Interviewer: The target is the replication initiation control protein YabA, from Bacillales.

Target sequence: MDKLELFKQFEQLEERLGIAFEHLGALKTELVRLLEENHQLTDENRQLREMLKQQASPETEHQEKKATPAIGEGHDNLARLYNEGFHICNIYYGHLRNEGDCLFCLSFLNK

Starting minibinder: SAEESEDEEIEEIIKQIIAEYKEIIEIFIELMELLIKMLESEDLDEEDREEFRKLFIQLIKLFIKFMAAQ

The predicted pose of the binder on its target:
């Protein structure tokens, strides 16, 4: 039983833990980036399809516009929506949260 | 298709994230086991024992914080 060897093993495990935390952070960042890109492309496709539908039958279409009171800066508005119980991450944007805090939303707010 | 390729990329990253969570948990377990072994060592004086006890408490706090963030 060597006290120095036990301390050395502890330091090696501590270093492995630090590296693993860094890898996890990088993976989460890349996941968020990919999901944001995917959601943006999906929204653009949906908007284009809606525009094509509107051009096909302009007489039967009505525009529902909502006069939203403009409130301050974009980050503060997103934080308010999150506190009201909505997802603000690109993954679930606009859906009600069912299980408390969303890690993707909180990560988005802290960036 | 390009759509399926991107979905596969997202799925692969999710699998890597899950594997990294498992690795972190395994490392926490190994650290706790090592600290227990160090605390059970009869060659430690009281000063070293107190230092290891503090490290063990800090490790538990870090683990709880990590699990709560998931």
């Amino acid at each position: 039983m060597d006290k120095l060897e036990l301390f050395k093993q502890f330091e090696q495990l501590e270093e492995r833990l630090g590296i693993a935390f860094e890898h996890l952070g990088a993976l989460k960042t890349e996941l968020v980036r990919l999901l944001e890109e995917n959601h943006q492309l999906t929204d653009e496709n949906r908007q284009l399809r809606e525009m094509l539908k509107q051009q096909a039958s302009p007489e039967t279409e009505h525009q529902e516009k909502k006069a939203t009171p403009a409130i301050g800066e974009g980050h503060d508005n997103l934080a308010r929506l999150y506190n009201e119980g909505f997802h603000i991450c690109n993954i679930y944007y606009g859906h009600l949260r069912n299980e408390g805090d969303c890690l993707f939303c909180l990560s988005f707010l802290n960036k | 298709s390009a759509e399926e390729s991107e979905d596969e990329e997202i799925e692969e990253i999710i699998k890597q994230i899950i594997a990294e969570y498992k690795e972190i948990i395994e490392i926490f377990i190994e650290l706790m086991e090592l600290l227990i072994k160090m605390l059970e060592s009869e060659d430690l004086d009281e000063e070293d024992r107190e230092e290891f006890r503090k490290l063990f408490i800090q490790l538990i706090k870090l683990f709880i914080k990590f699990m709560a963030a998931q």

All structures and binding outcomes discussed here are computed, not measured.

The first candidate carries E20N, E30R and S41K. Binder Glu20 lies against target Ala20, His23 and Leu24, Glu30 touches target Leu13 and forms a salt bridge with Arg16, and Ser41 has no steady contact. What happens?

Designer: It is predicted to bind more weakly, with no reliable bound arrangement. Arginine at position 30 may repel target Arg16, though the three effects can't be separated.

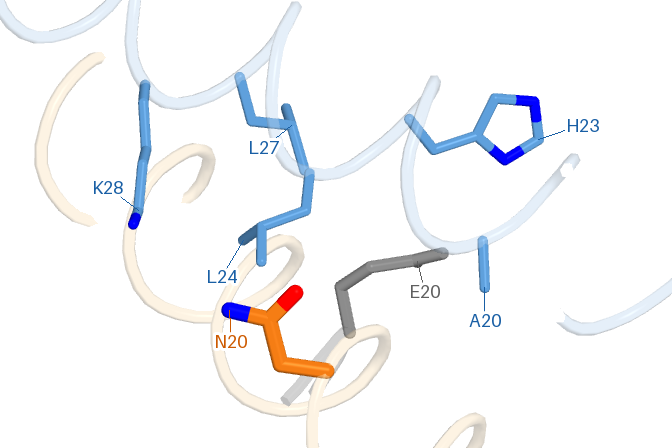
E20N overlaid on the earlier pose, with the old side chain gray, the new one orange, and target residues including Ala20, His23 and Leu24 blue. In every panel, a dashed line is a polar contact in that particular model; the description keeps to bonds found in a majority of the models.

Interviewer: What about I27D, L34T and Q70W? Binder Ile27 rests on target Arg16 and Leu17, Leu34 meets target Gln9 and Phe10, and Gln70 grazes target Lys28.

Designer: This candidate underperforms in silico, and its placement is uncertain. One plausible cost is putting a charged aspartate against the target's nonpolar Leu17.

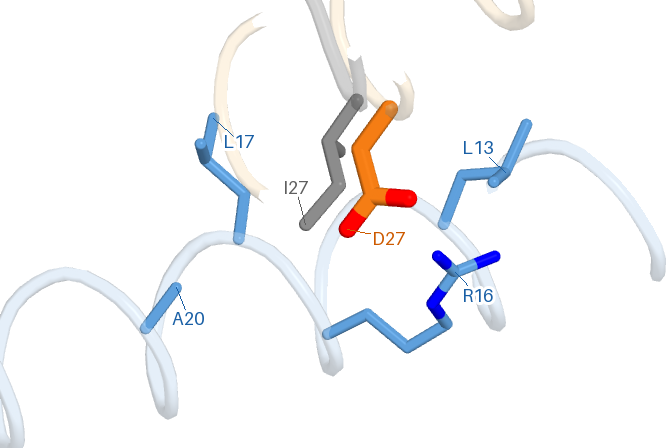
I27D overlaid on the earlier pose, near target Arg16 and Leu17.

Interviewer: And L34K alone, replacing that leucine beside target Gln9 and Phe10?

Designer: The mutation is expected to reduce affinity. No dependable complex emerges, but lysine's charge probably suits the phenylalanine ring's nonpolar surroundings poorly.

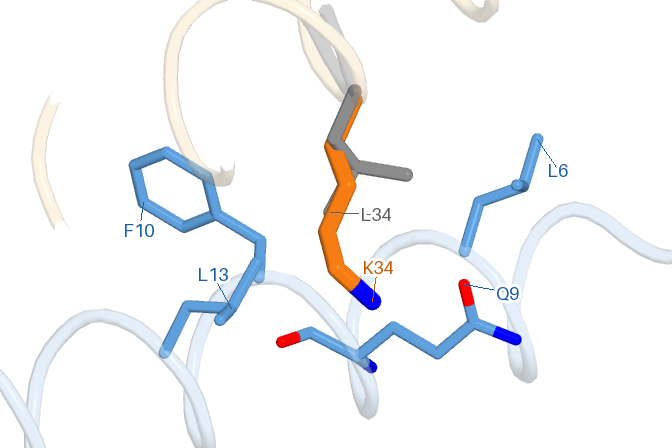
L34K overlaid on the earlier pose, near target Gln9 and Phe10.

Interviewer: Next come L31Q, D43R and F52Y. Binder Leu31 contacts target Phe10 and Leu13, Asp43 in the loop has no steady partner, and Phe52 in the second helix meets target Phe7.

Designer: Predicted binding is far worse, with no trustworthy pose. Two hydrophobic contact residues become more polar, which may explain it, but none of the mutations can be blamed individually.

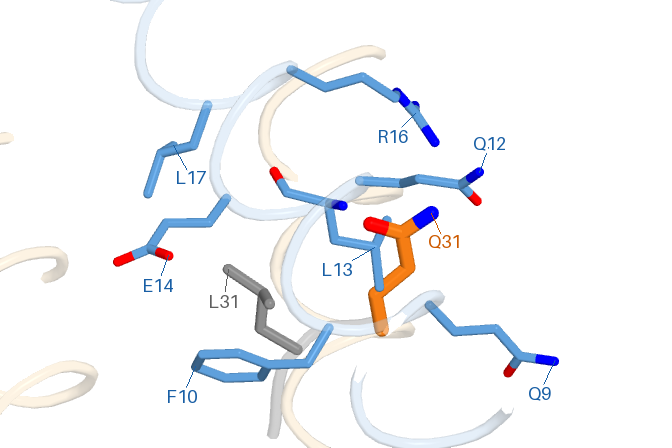
L31Q overlaid on the earlier pose, near target Phe10 and Leu13.

Interviewer: Binder Tyr21 leans on target Leu24. How does Y21W fare?

Designer: It is predicted to bind worse. The larger ring may not fit, although the placement is too uncertain for contacts to explain the result.

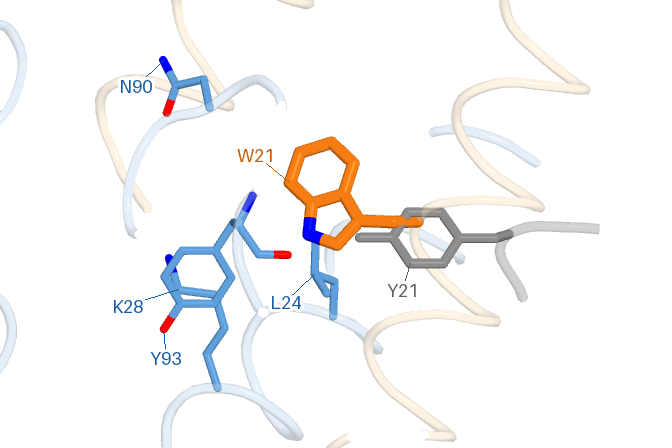
Y21W with target Leu24 and Lys28.

Interviewer: Consider Q16E, M38R and L55I. Binder Gln16 touches target Leu27, Met38 covers target Leu6 and Phe7, and Leu55 reaches target Phe10.

Designer: Together they are expected to reduce affinity, and no clear binding mode appears. Placing two new charges against nonpolar side chains is a possible cause.

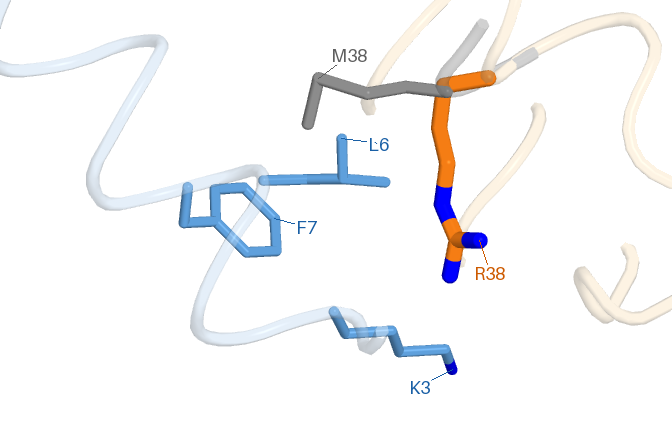
M38R with target Lys3, Leu6 and Phe7.

Interviewer: What does L31Y do where the binder's leucine meets target Phe10 and Leu13?

Designer: It underperforms the starting design in silico, without a convincing pose. Tyrosine may be too bulky or too polar for this spot.

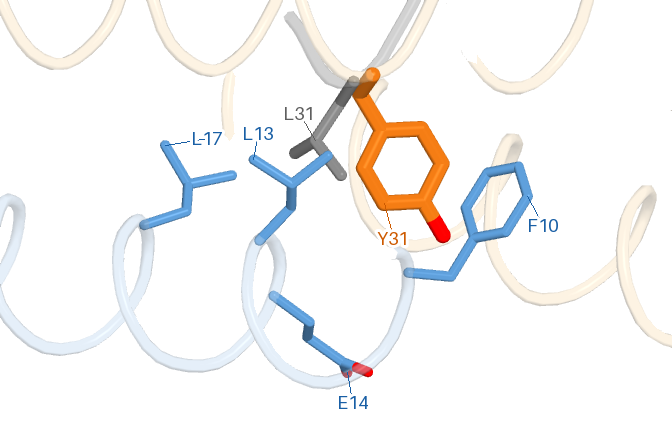
L31Y with target Phe10, Leu13, Glu14 and Leu17.

Interviewer: Binder Glu6, early in the first helix, sits near target Glu37, another negative charge. What about E6L?

Designer: That is predicted to bind more tightly and becomes the best design so far. The leucine nestles against target Leu34, Glu37 and Asn38, so it probably both relieves repulsion and adds packing.

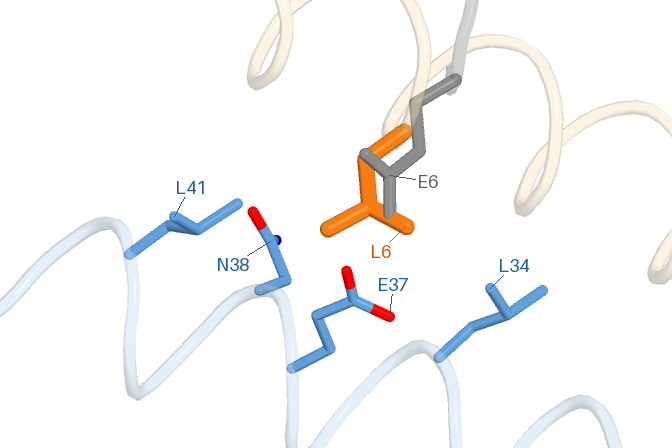
E6L with target Leu34, Glu37 and Asn38.

Interviewer: With E6L kept, L34V shortens the binder leucine that touches target Gln9 and Phe10. What follows?

Designer: It is expected to enhance affinity and is carried forward. Val34 contacts target Leu6 and Phe10, and binder Lys37 now reaches that leucine too. Unlike lysine, valine keeps the site nonpolar, and its compactness may let the helices settle together. The similarly sized threonine is polar, but it came with other mutations, so that comparison is less informative.

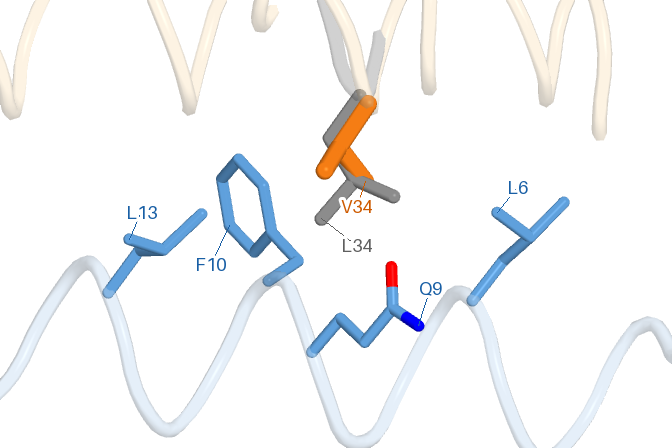
L34V near target Leu6 and Phe10, with the old binder overlaid on the new pose.

Interviewer: Now E9Y, E20H and L35Y. Binder Glu9 touches target Leu34, Glu20 lies against target Ala20, His23 and Leu24, and Leu35 meets target Phe10.

Designer: This candidate is predicted to bind far more weakly than the best design so far. Tyr9 keeps its partner, His20 trades target Ala20 for Leu27, and Tyr35 has no steady contact. The binder shifts, and its Leu6 loses target Leu34 and Glu37. Perhaps tyrosine cannot fit beside target Phe10, but that change isn't isolated.

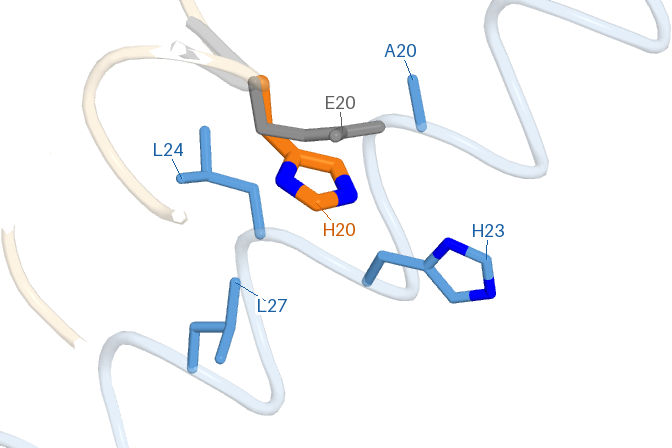
E20H near target His23, Leu24 and Leu27, with the old binder overlaid on the new pose.

Interviewer: How about L31F, F52Y and L62I? Binder Leu31 sits on target Phe10 and Leu13, Phe52 on target Phe7, and Leu62 just brushes target Leu17 and Phe21.

Designer: The combination underperforms in silico. Phe31 keeps both partners, but Tyr52 leaves target Phe7 and only grazes Lys3, while Ile62 makes no lasting contact. Binder Ile24 and Phe28 also lose target Leu24 and Leu17, respectively, suggesting that the altered shapes loosen packing nearby.

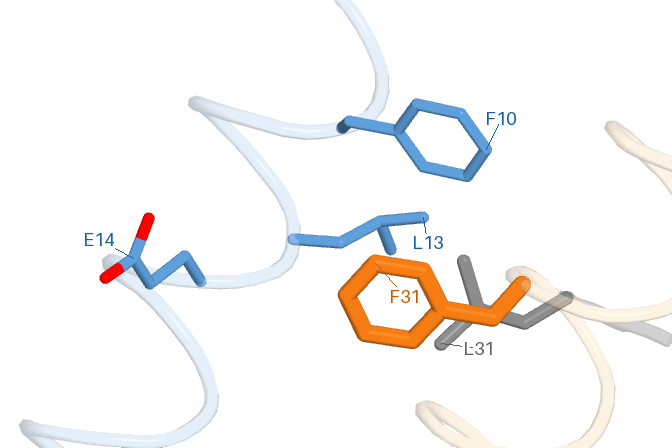
L31F near target Phe10 and Leu13, with the old binder overlaid on the new pose.

Interviewer: Binder Ile13 contacts target Leu27, Glu30 and Leu31. Does I13V matter?

Designer: Predicted binding is about the same, so it isn't adopted. Valine still reaches both target leucines, which suggests the glutamate contact contributes little.

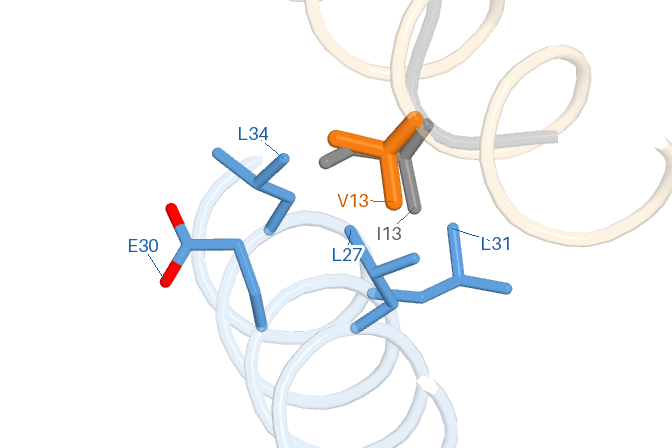
I13V near target Leu27, Glu30 and Leu31, with the old binder overlaid on the new pose.

Interviewer: And L55M, where the binder's leucine touches target Phe10?

Designer: Expected affinity is essentially unchanged, and leucine stays. Methionine meets the same ring, apparently one hydrophobic side chain standing in for another.

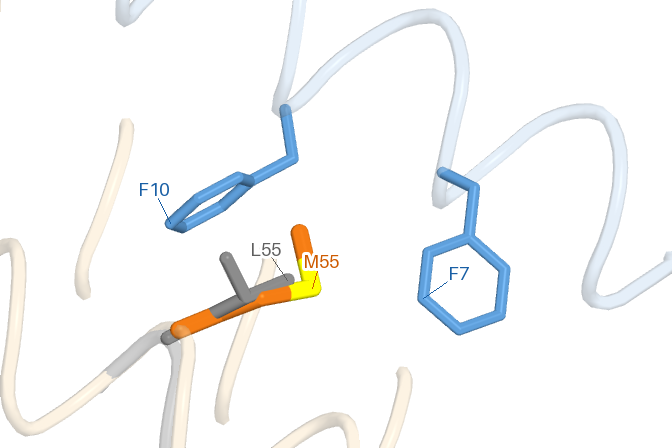
L55M near target Phe7 and Phe10, with the old binder overlaid on the new pose.

Interviewer: Take E20K, L31M and M38L. Binder Glu20 touches target Ala20, His23 and Leu24, Leu31 meets target Phe10 and Leu13, and Met38 currently rests on target Leu6 and Phe10.

Designer: This outperforms the best design so far in silico, and all three are kept. Lys20 retains its neighbours and adds a hydrogen bond to target His23. Met31 keeps its partners and extends to target Glu14 and Leu17, while Leu38 contacts target Lys3 and Leu6. Binder Glu23 loses its salt bridge to target Arg16. Flexible methionine may fit where rigid rings struggle, but the credit belongs to the set.

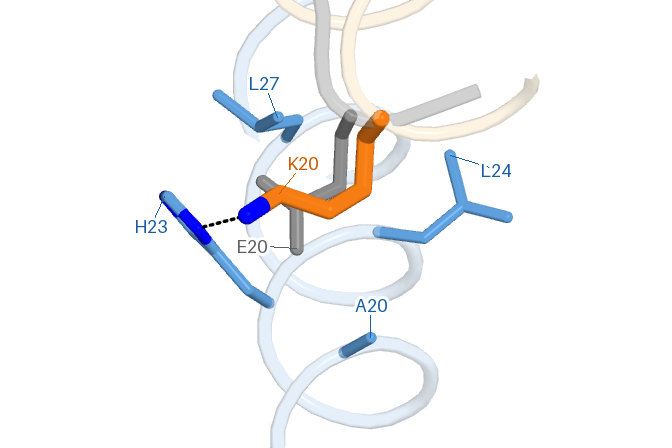
E20K with target Ala20, His23 and Leu24.

Interviewer: On that background, what about I13V, S41M and L55M? Binder Ile13 now touches target Glu30 and Leu31, while neither Ser41 nor Leu55 has a steady contact.

Designer: The candidate is predicted to bind better and becomes the best design so far. Val13 meets target Leu27, Leu31 and Leu34, Met41 reaches from the loop to target Asp2 and Lys3, and Met55 covers target Phe7 and Phe10. Meanwhile, binder Met31 loses target Leu17, and Phe52 loses target Phe7. Since I13V and L55M are each neutral alone, S41M is a tempting explanation, but the background differs and the mutations may cooperate.

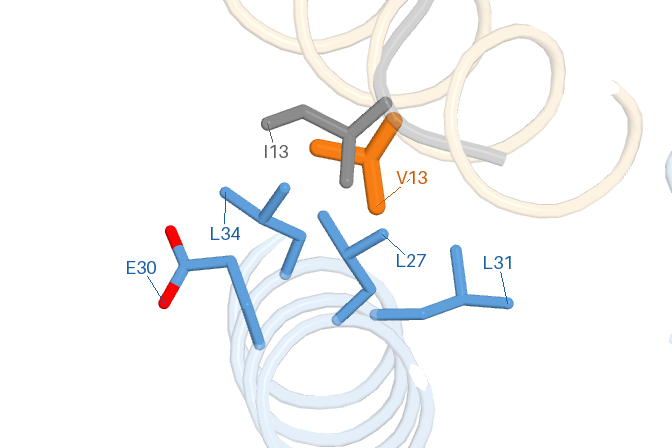
I13V near target Leu27, Leu31 and Leu34, with the old binder overlaid on the new pose.

Interviewer: Binder Gln58 lies against target Glu14 and hydrogen-bonds to it. What does Q58R bring?

Designer: It makes no appreciable difference in silico, so glutamine remains. Arginine forms a salt bridge with that glutamate, perhaps merely exchanging one polar interaction for another of similar worth.

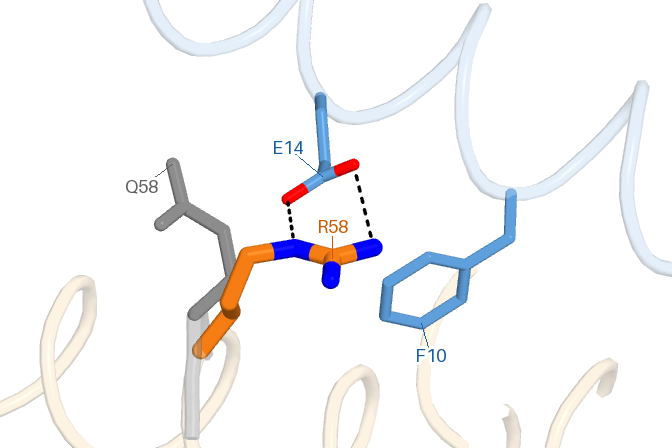
Q58R with target Phe10 and Glu14.

Interviewer: Then I17V, E30Q and M41W. Binder Ile17 contacts target Leu27, Lys28 and Leu31, Glu30 touches target Leu13 and pairs with Arg16, and Met41 meets target Asp2 and Lys3.

Designer: These are expected to reduce affinity. Val17 keeps only target Leu27, Gln30 lacks the salt bridge, and binder Tyr21 loses target Leu24 and Lys28. Trp41 adds target Leu6, and a couple of contacts return elsewhere, but the losses along the first helix seem to outweigh those gains.

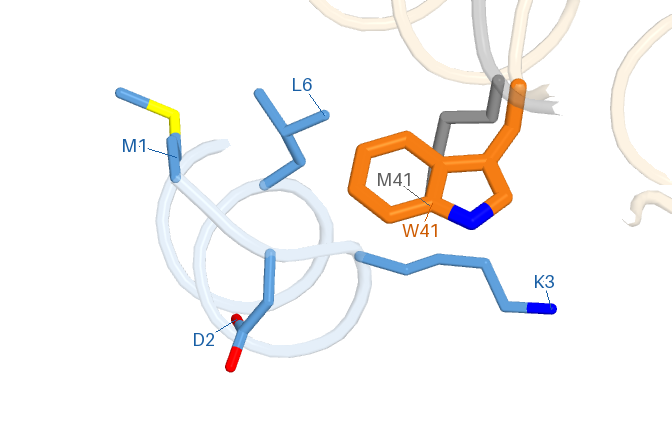
M41W near target Asp2, Lys3 and Leu6, with the old binder overlaid on the new pose.

Interviewer: Binder Lys15 has no stable contact with the target. What happens with K15R?

Designer: It is predicted to bind about equally well and isn't kept. Arginine preserves the charge and also stays off the target. Binder Lys65 gains a contact with target Phe21, without evident benefit.

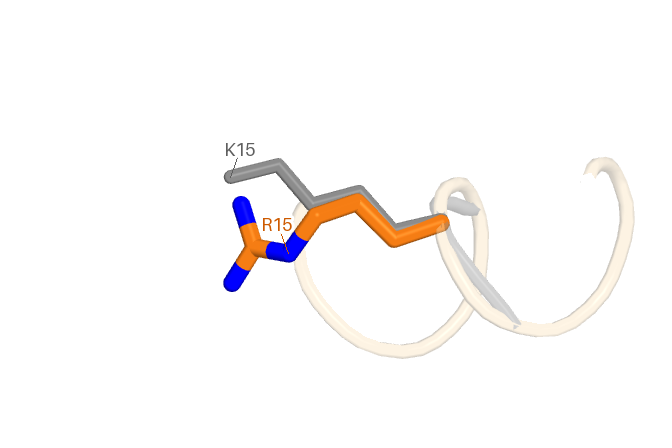
K15R with the old binder overlaid on the new pose and no target residue close enough to draw.

Interviewer: Which design comes out best overall?

Designer: The one carrying E6L, I13V, E20K, L31M, L34V, M38L, S41M and L55M. It is predicted to bind far more tightly than the start, with a confidently modelled interface.

Its sequence is: SAEESLDEEIEEVIKQIIAKYKEIIEIFIEMMEVLIKLLEMEDLDEEDREEFRKMFIQLIKLFIKFMAAQ

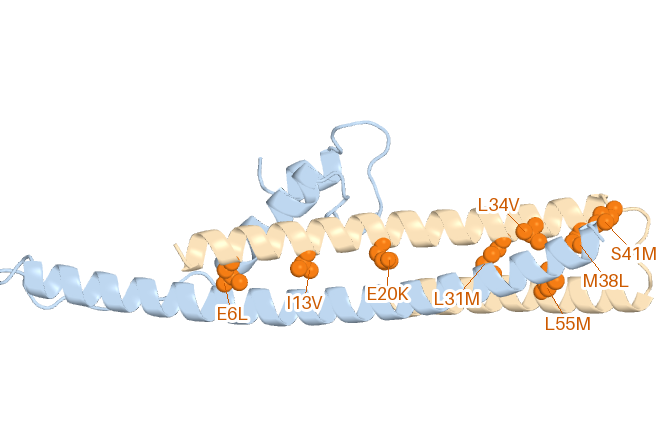
The whole final complex, with the target pale blue, the binder pale orange and side chains that differ from the start as orange spheres.

Interviewer: So what does this target want from a binder?

Designer: The predictions favor a long, mostly hydrophobic face matching the target's helical stripe of leucines and phenylalanines. At one end, binder Leu6, Ile10, Val13, Ile14 and Ile17 cover the target from Leu27 to Asn38. In the middle, binder Tyr21, Ile24, Ile27 and Phe28 cover target Leu17, Phe21 and Leu24. Around target Leu6, Phe7 and Phe10, they favor nonpolar side chains without rings: methionine at binder positions 31 and 55, valine at 34, and leucine at 35 and 38. Binder Met41 extends that face to target Asp2 and Lys3.

Polar residues complete the modelled interface. Binder Glu30 and Asp48 pair with target Arg16 and Lys3, respectively, Lys20 lies beside target His23, and either glutamine or arginine at 58 serves target Glu14.

The predictions argue against glutamate at binder position 6, lysine at 34, tryptophan at 21 and tyrosine at 31. More tentatively, because these changes come in groups, they also discourage charges at 27 and 38, glutamine or phenylalanine at 31, tyrosine at 35 or 52, shortening Ile17, and giving up the negative charge at 30.